# Shaping a minibinder against a FeoC domain protein

The starting design is an 89-residue minibinder that lays its first and third helices against the target, a transcriptional regulator HTH-type FeoC domain-containing protein from Haematospirillum. All structures and outcomes here come from computation, not measurement.

Target sequence: MNSLFAIRHCLQTYGPLSAADIAAHVNSTEEAVEPLIERWIAKGKARRITAPPPCGTRRGGCTTCPSVSVDLYEWV

Starting design: GKKESSFKKELRDAMEDFRDAVDDAIEEKKKKHGLSKEEENALKKKAFKSMRSMFKRIKKSGPKTAKELNNIFERAFDELLAKIFNYNN

Predicted complex (target, then binder):
């Protein structure tokens, strides 16, 4: 399950994506794709962007979002 | 034209990424199973021949979409990994 180049194309096409989004695009799991994404980052071809999560609750509006941010990945 | 220049840059970049991925795979096989210098050299030669053949095919067929390039590189890498993992057989 080496989707190294599928991940490359996915990032080039769709812009910033979470690991979950990338996994869905390549029909894989987050556990399988995360090491491959990290390989691209280590080579300077992709970068990690920390973005605030969406407000993490229901319709009732934004409650306190945790300090946890969602990592997005994009092709440089 | 400018399209051909952009395609050449993308192809070169993809070939560089492919070479790096192959080097990593060979190094991991060395770590896992050990390779003699002759086995390592044979593997590198096969990988180099595969890369050169792929480069010629892409240049011959002219500019390709990013999707088409991705498919070519993904298939070539999967095939090479199968050979690398089966080297001991």
């Amino acid at each position: 399950m080496n989707s190294l180049f599928a991940i490359r194309h996915c990032l080039q096409t769709y812009g910033p994506l979470s690991a979950a989004d990338i996994a869905a695009h390549v029909n894989s799991t987050e556990e399988a794709v995360e090491p491959l994404i990290e390989r691209w980052i280590a080579k300077g071809k992709a970068r990690r962007i920390t973005a605030p999560p969406p407000c993490g609750t229901r319709r009732g509006g934004c409650t306190t979002c945790p300090s946890v941010s969602v990592d997005l990945y994009e092709w440089v | 034209g400018k399209k051909e220049s952009s395609f050449k840059k993308e192809l070169r970049d993809a070939m560089e990424d492919f070479r790096d991925a192959v080097d990593d795979a060979i190094e991991e096989k060395k770590k896992k199973h050990g390779l003699s210098k002759e086995e390592e050299n044979a593997l590198k030669k096969k990988a180099f021949k595969s890369m050169r053949s792929m480069f010629k095919r892409i240049k011959k067929s002219g500019p390709k979409t990013a999707k088409e390039l991705n498919n070519i590189f993904e298939r070539a890498f999967d095939e090479l990994l199968a050979k690398i993992f089966n080297y001991n057989n």

On binder helix 1, the acidic D17, D20, D24 and E28 face a basic patch formed by the target's R8, R39, K43 and K45. Binder F18, along with N70, F73 and F77 from helix 3, gathers around the target's F5. Each variant adds substitutions to the template, meaning the best binder so far.

## The basic patch and the target's F5

Problem: Is binding lost with D17E?

Solution: Yes, predicted binding declines sharply. Binder D17 forms salt bridges with target R8 and K45 and rests against W40, whereas the variant cannot be placed reliably. Glutamate keeps the charge but is one carbon longer, suggesting that reach matters here.

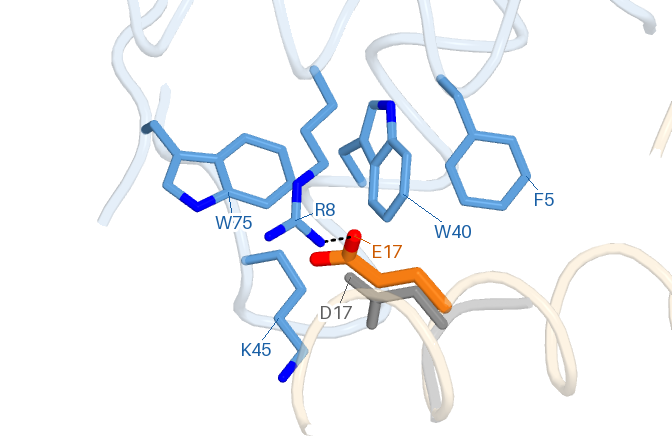
D17E near target R8, W40 and K45, with the old side chain gray, the new one orange and target residues blue. Throughout, dashed lines are the polar contacts of just the one model drawn; the text goes by what most predictions agree on, which may be fewer bonds.

Problem: Is this binder improved by D17M?

Solution: It appears not; modelled binding worsens greatly, and the docking becomes uncertain. Methionine could in principle lie against target W40, but it has no charge to pair with R8 and K45.

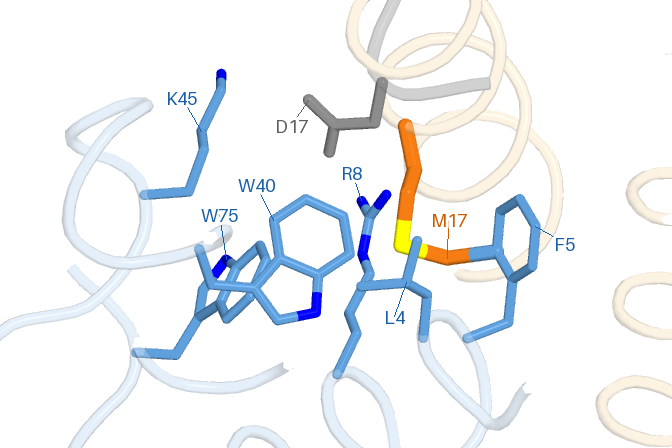
D17M beside target R8, W40 and K45.

Problem: What does F77Q do to the binder's affinity for the target?

Solution: It lowers the predicted affinity. Binder F77 leans on target F5, and with glutamine no dependable arrangement emerges. A polar amide is probably a poor replacement for that ring-to-ring contact.

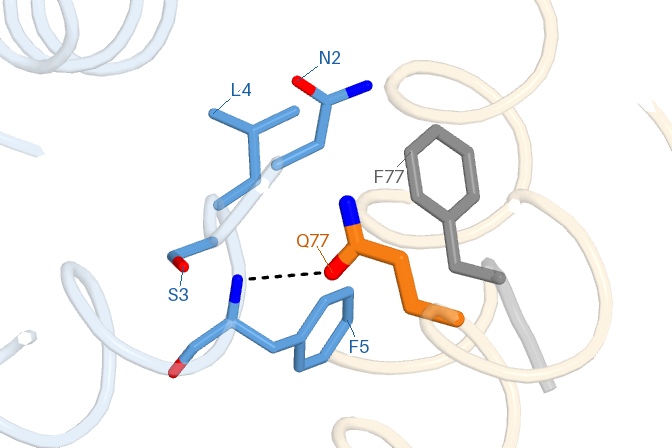
F77Q beside target N2, L4 and F5.

Problem: Does the D17S+D20E variant still hold onto the target as well as before?

Solution: No, it is predicted to hold on far less well, and its placement is unclear. Serine cannot reproduce D17's salt bridges, while glutamate lengthens a side chain touching target K43. The earlier variants make D17S the natural suspect, but the two effects are not separated.

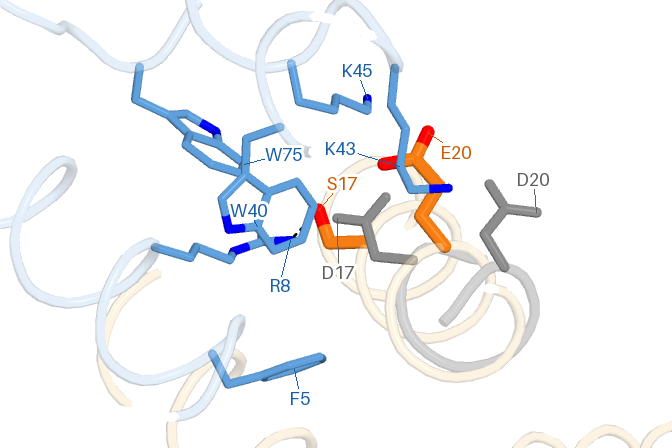
D17S+D20E near target R8, W40, K43 and K45.

Problem: What happens to binding of the target when the binder carries D24L?

Solution: Binding is predicted to deteriorate. Binder D24 pairs with target K43, and losing that salt bridge is a plausible cost, although the variant's model is too uncertain to show what leucine does instead.

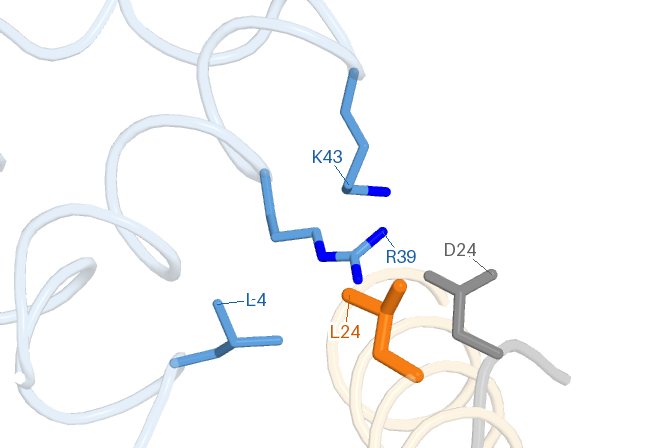
D24L near target L4, R39 and K43.

Problem: Is F18E expected to increase the affinity of the binder for the target?

Solution: No; a large decrease is expected, with no clear binding geometry. Binder F18 helps enclose target F5, and a carboxylate is presumably costly to bury beside that ring. The starting design remains the template.

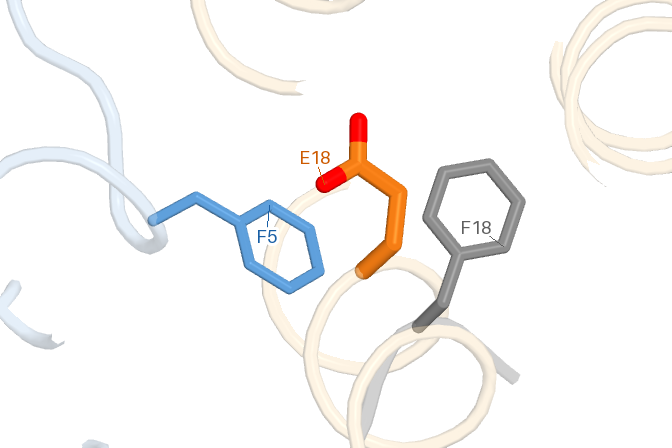
F18E beside target F5.

## Helix 1 and the loop before it

Problem: Is binding lost with A21F?

Solution: No, predicted binding strengthens, and this variant becomes the template. On helix 1, alanine only grazes target L4, while phenylalanine reaches L4, R39, W40 and K43, apparently filling unused space. Other contacts appear too: binder E10 forms a salt bridge with target R8, binder N70 hydrogen-bonds to the same arginine, and binder E74 bonds to the backbone of target S3.

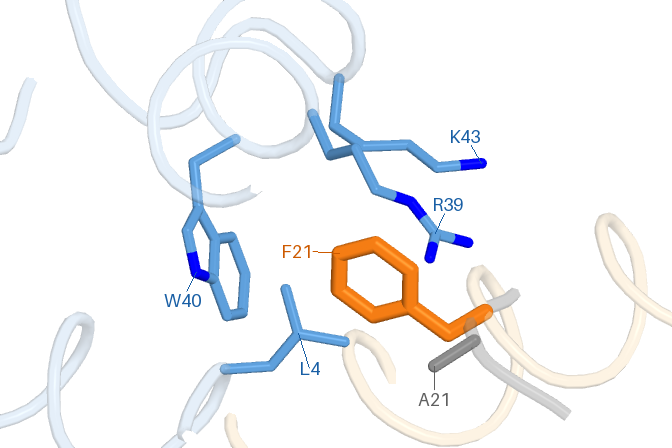
A21F among target L4, R39, W40 and K43.

Problem: Is this binder improved by K2P?

Solution: It appears so; modelled binding improves, and K2P joins the template. Neither residue at this binder loop position keeps a contact with the target, and binder E74 loses its hydrogen bond to target S3. The contacts do not explain the gain.

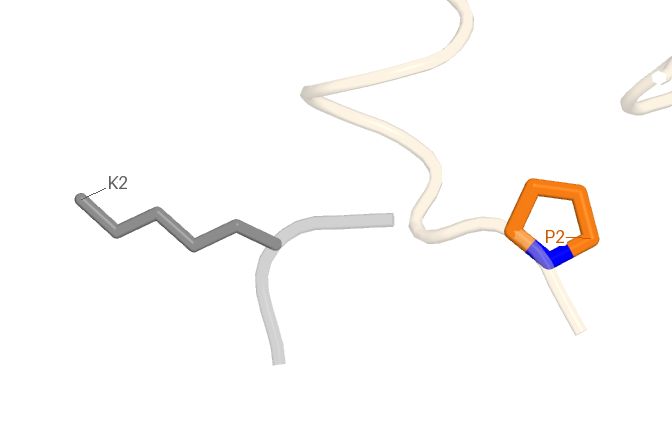
K2P, with the old binder laid onto the new pose and no target residue near enough to draw.

Problem: What does E10T+F21Y do to the binder's affinity for the target?

Solution: It lowers the predicted affinity steeply, leaving no trustworthy model of the complex. Threonine gives up the charge that pairs with target R8, and tyrosine adds a hydroxyl to the ring lodged by target L4 and W40. Either or both could be responsible.

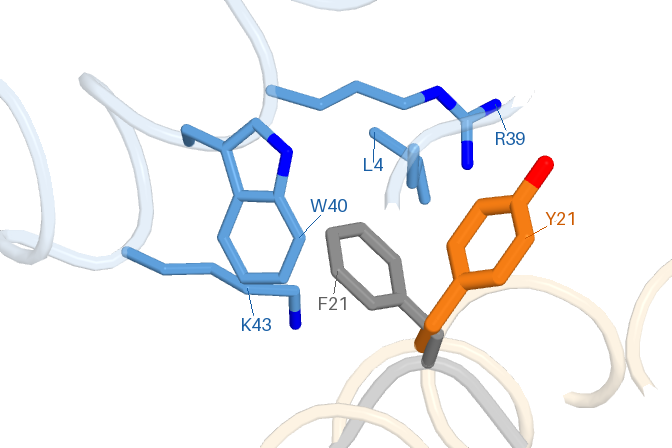
F21Y among target L4, R39, W40 and K43.

## Around the target's N-terminus and first helix

Problem: Does the D78N variant still hold onto the target as well as before?

Solution: Yes, and it is predicted to hold even better, so D78N is carried forward. On helix 3, aspartate hydrogen-bonds to target N2. Asparagine bonds to that residue's backbone and nestles against target M1 and N2. A neutral amide, which can both donate and accept hydrogen bonds, may suit this close approach better.

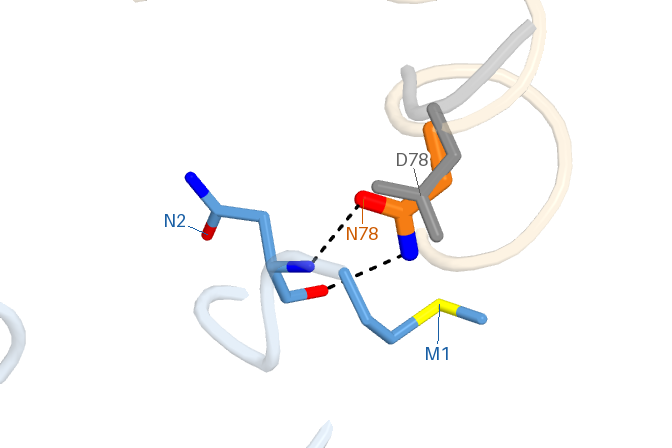
D78N beside target M1 and N2.

Problem: What happens to binding of the target when the binder carries A14L?

Solution: Predicted binding stays about level, and the template is unchanged. Alanine on helix 1 merely brushes target F5 and R8, while leucine sits against both. Binder N70 meanwhile loses a hydrogen bond to target Q12, which may offset the added packing.

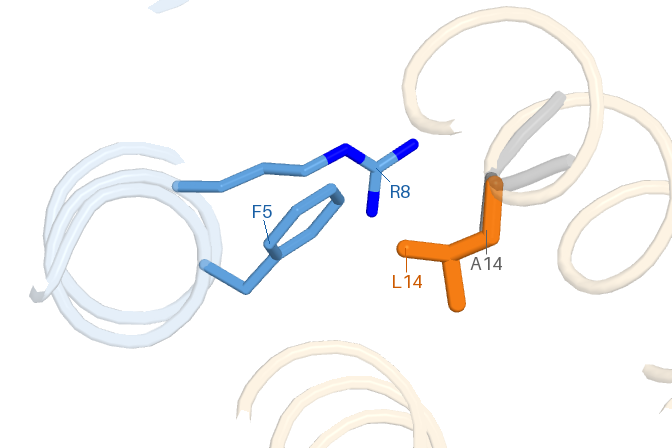
A14L beside target F5 and R8.

Problem: Is F73L+E74F expected to increase the affinity of the binder for the target?

Solution: No; a large decrease is expected, and the binder's position becomes doubtful. In the template, F73 touches target F5, while E74 lies against target S3 and hydrogen-bonds to the backbone of F5 and A6. Leucine offers less surface than the ring, and a phenylalanine side chain cannot make those bonds, so both substitutions may contribute.

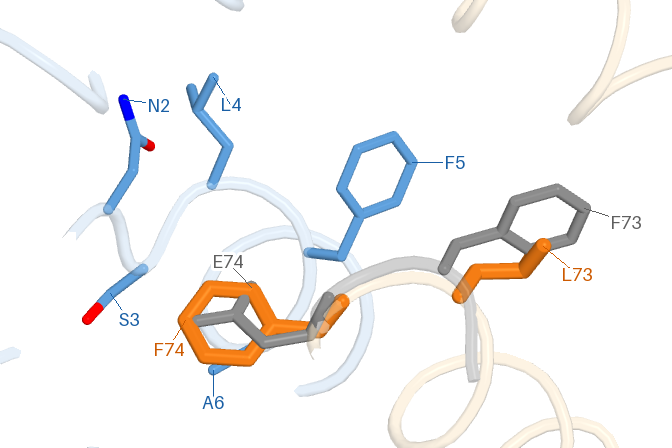
F73L+E74F laid onto the earlier design's pose, near target S3, F5 and A6.

Problem: Is binding lost with F77Q on the current template?

Solution: Yes, computed binding declines again. Binder F77 now contacts target N2, L4 and F5, but glutamine retains only N2. Binder F21 also loses touch with target L4, R39 and W40, suggesting that the ring on helix 3 helps seat helix 1.

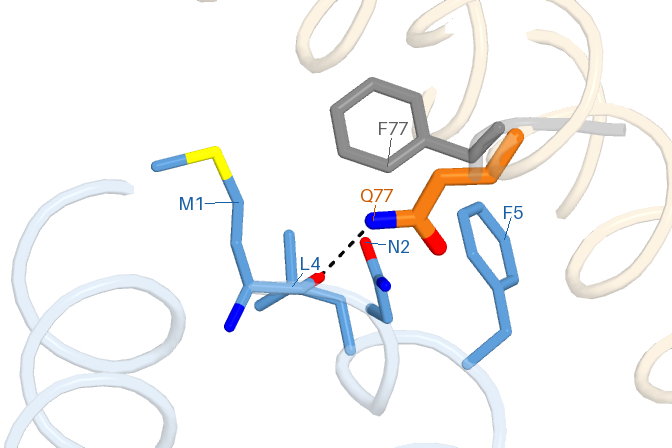
F77Q near target M1, N2, L4 and F5.

Problem: Is this binder improved by A14L+N70H?

Solution: It appears so; predicted binding improves, and both substitutions enter the template. Binder L14 again meets target F5 and R8. Histidine keeps asparagine's contacts with target F5, R8 and H9, including the hydrogen bond to R8, but drops the one to Q12. Since A14L alone is neutral on the same template, the gain points to N70H, by itself or in concert with leucine. The flat ring may fit more snugly, though the contacts do not establish this.

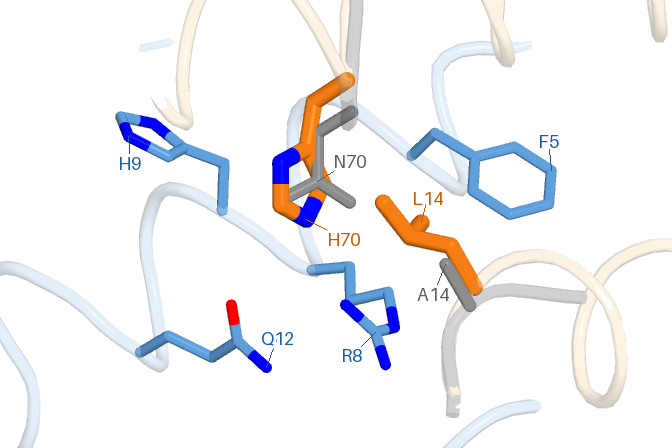
A14L+N70H around target F5, R8, H9 and Q12.

## Helix 1 opposite the target's R8 and W40

Problem: What does E10T+F21I do to the binder's affinity for the target?

Solution: It lowers the predicted affinity greatly. The salt bridge from binder E10 to target R8 disappears, and isoleucine touches target L4, F5 and W40 without reaching R39 or K43. The binder shifts: its H70 no longer rests on target R8, and its E74 lets go of target S3 and A6. Both variants containing E10T fare badly, which casts suspicion on it, but each also alters position 21.

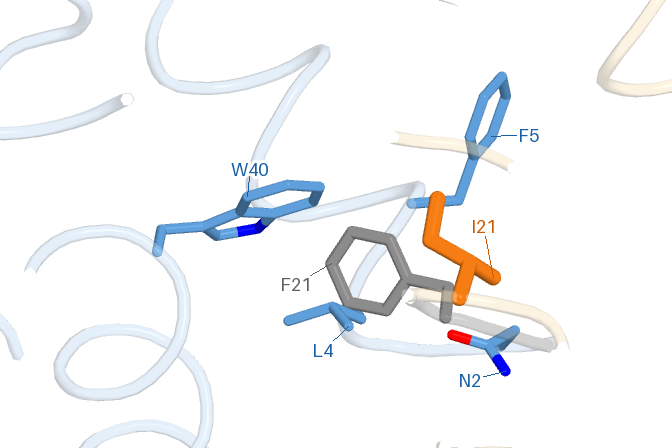
F21I near target L4, F5 and W40, with the old binder laid onto the new pose.

Problem: Does the L14M+F21L variant still hold onto the target as well as before?

Solution: Yes, about as well in the prediction, so the template stays. Methionine keeps contact with target F5 but not R8. Leucine at 21 retains target L4, W40 and K43 and trades R39 for F5, while binder E10 gains a hydrogen bond to target Q12. These two positions seem to tolerate some hydrophobic exchange, at least in this combination.

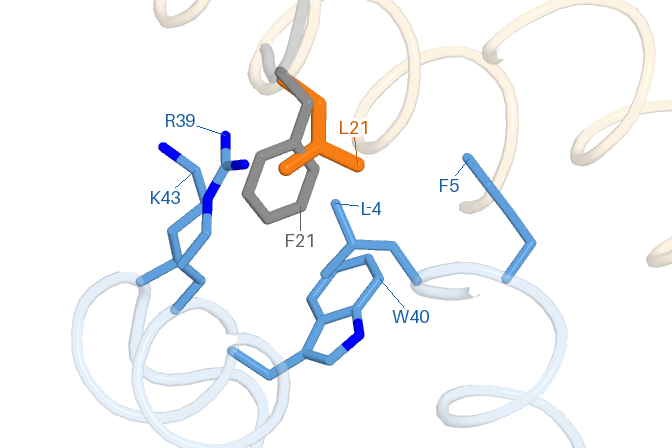
F21L among target L4, F5, R39, W40 and K43.

## The whole interface

The best design carries K2P+A14L+A21F+N70H+D78N. It is predicted to bind far better than the starting design, and its interface is modelled with confidence.

Final design: GPKESSFKKELRDLMEDFRDFVDDAIEEKKKKHGLSKEEENALKKKAFKSMRSMFKRIKKSGPKTAKELHNIFERAFNELLAKIFNYNN

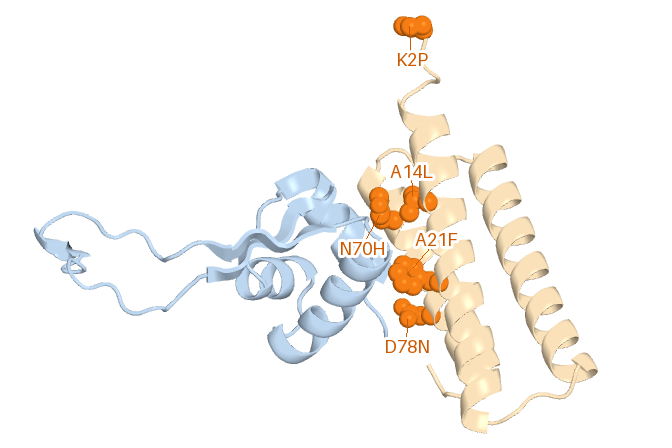
The final complex, with the target pale blue, the binder pale orange and side chains that differ from the start as orange spheres.

The predictions favor a largely hydrophobic enclosure for target F5, built from binder F18, F73 and F77 and bordered by L14 and H70. They also favor a sizeable nonpolar side chain at binder position 21, against target L4 and W40: phenylalanine, or leucine when paired with M14.

Around this center, the models prefer acidic binder residues opposite the target's basic ones. Aspartate at 17 bridges target R8 and K45, aspartate at 24 pairs with K43, and glutamate at 10 probably helps through R8. Near the target's N-terminus, the favored design hydrogen-bonds to the backbone through N78 and E74, though E74 is never changed alone. Proline at binder position 2 helps for no evident reason.

The predictions argue against lengthening or neutralizing D17, swapping D24 for a nonpolar residue, or putting polar side chains in place of F18 and F77. They reward a binder that covers the target's exposed hydrophobic residues while keeping its charged partners at the appropriate reach.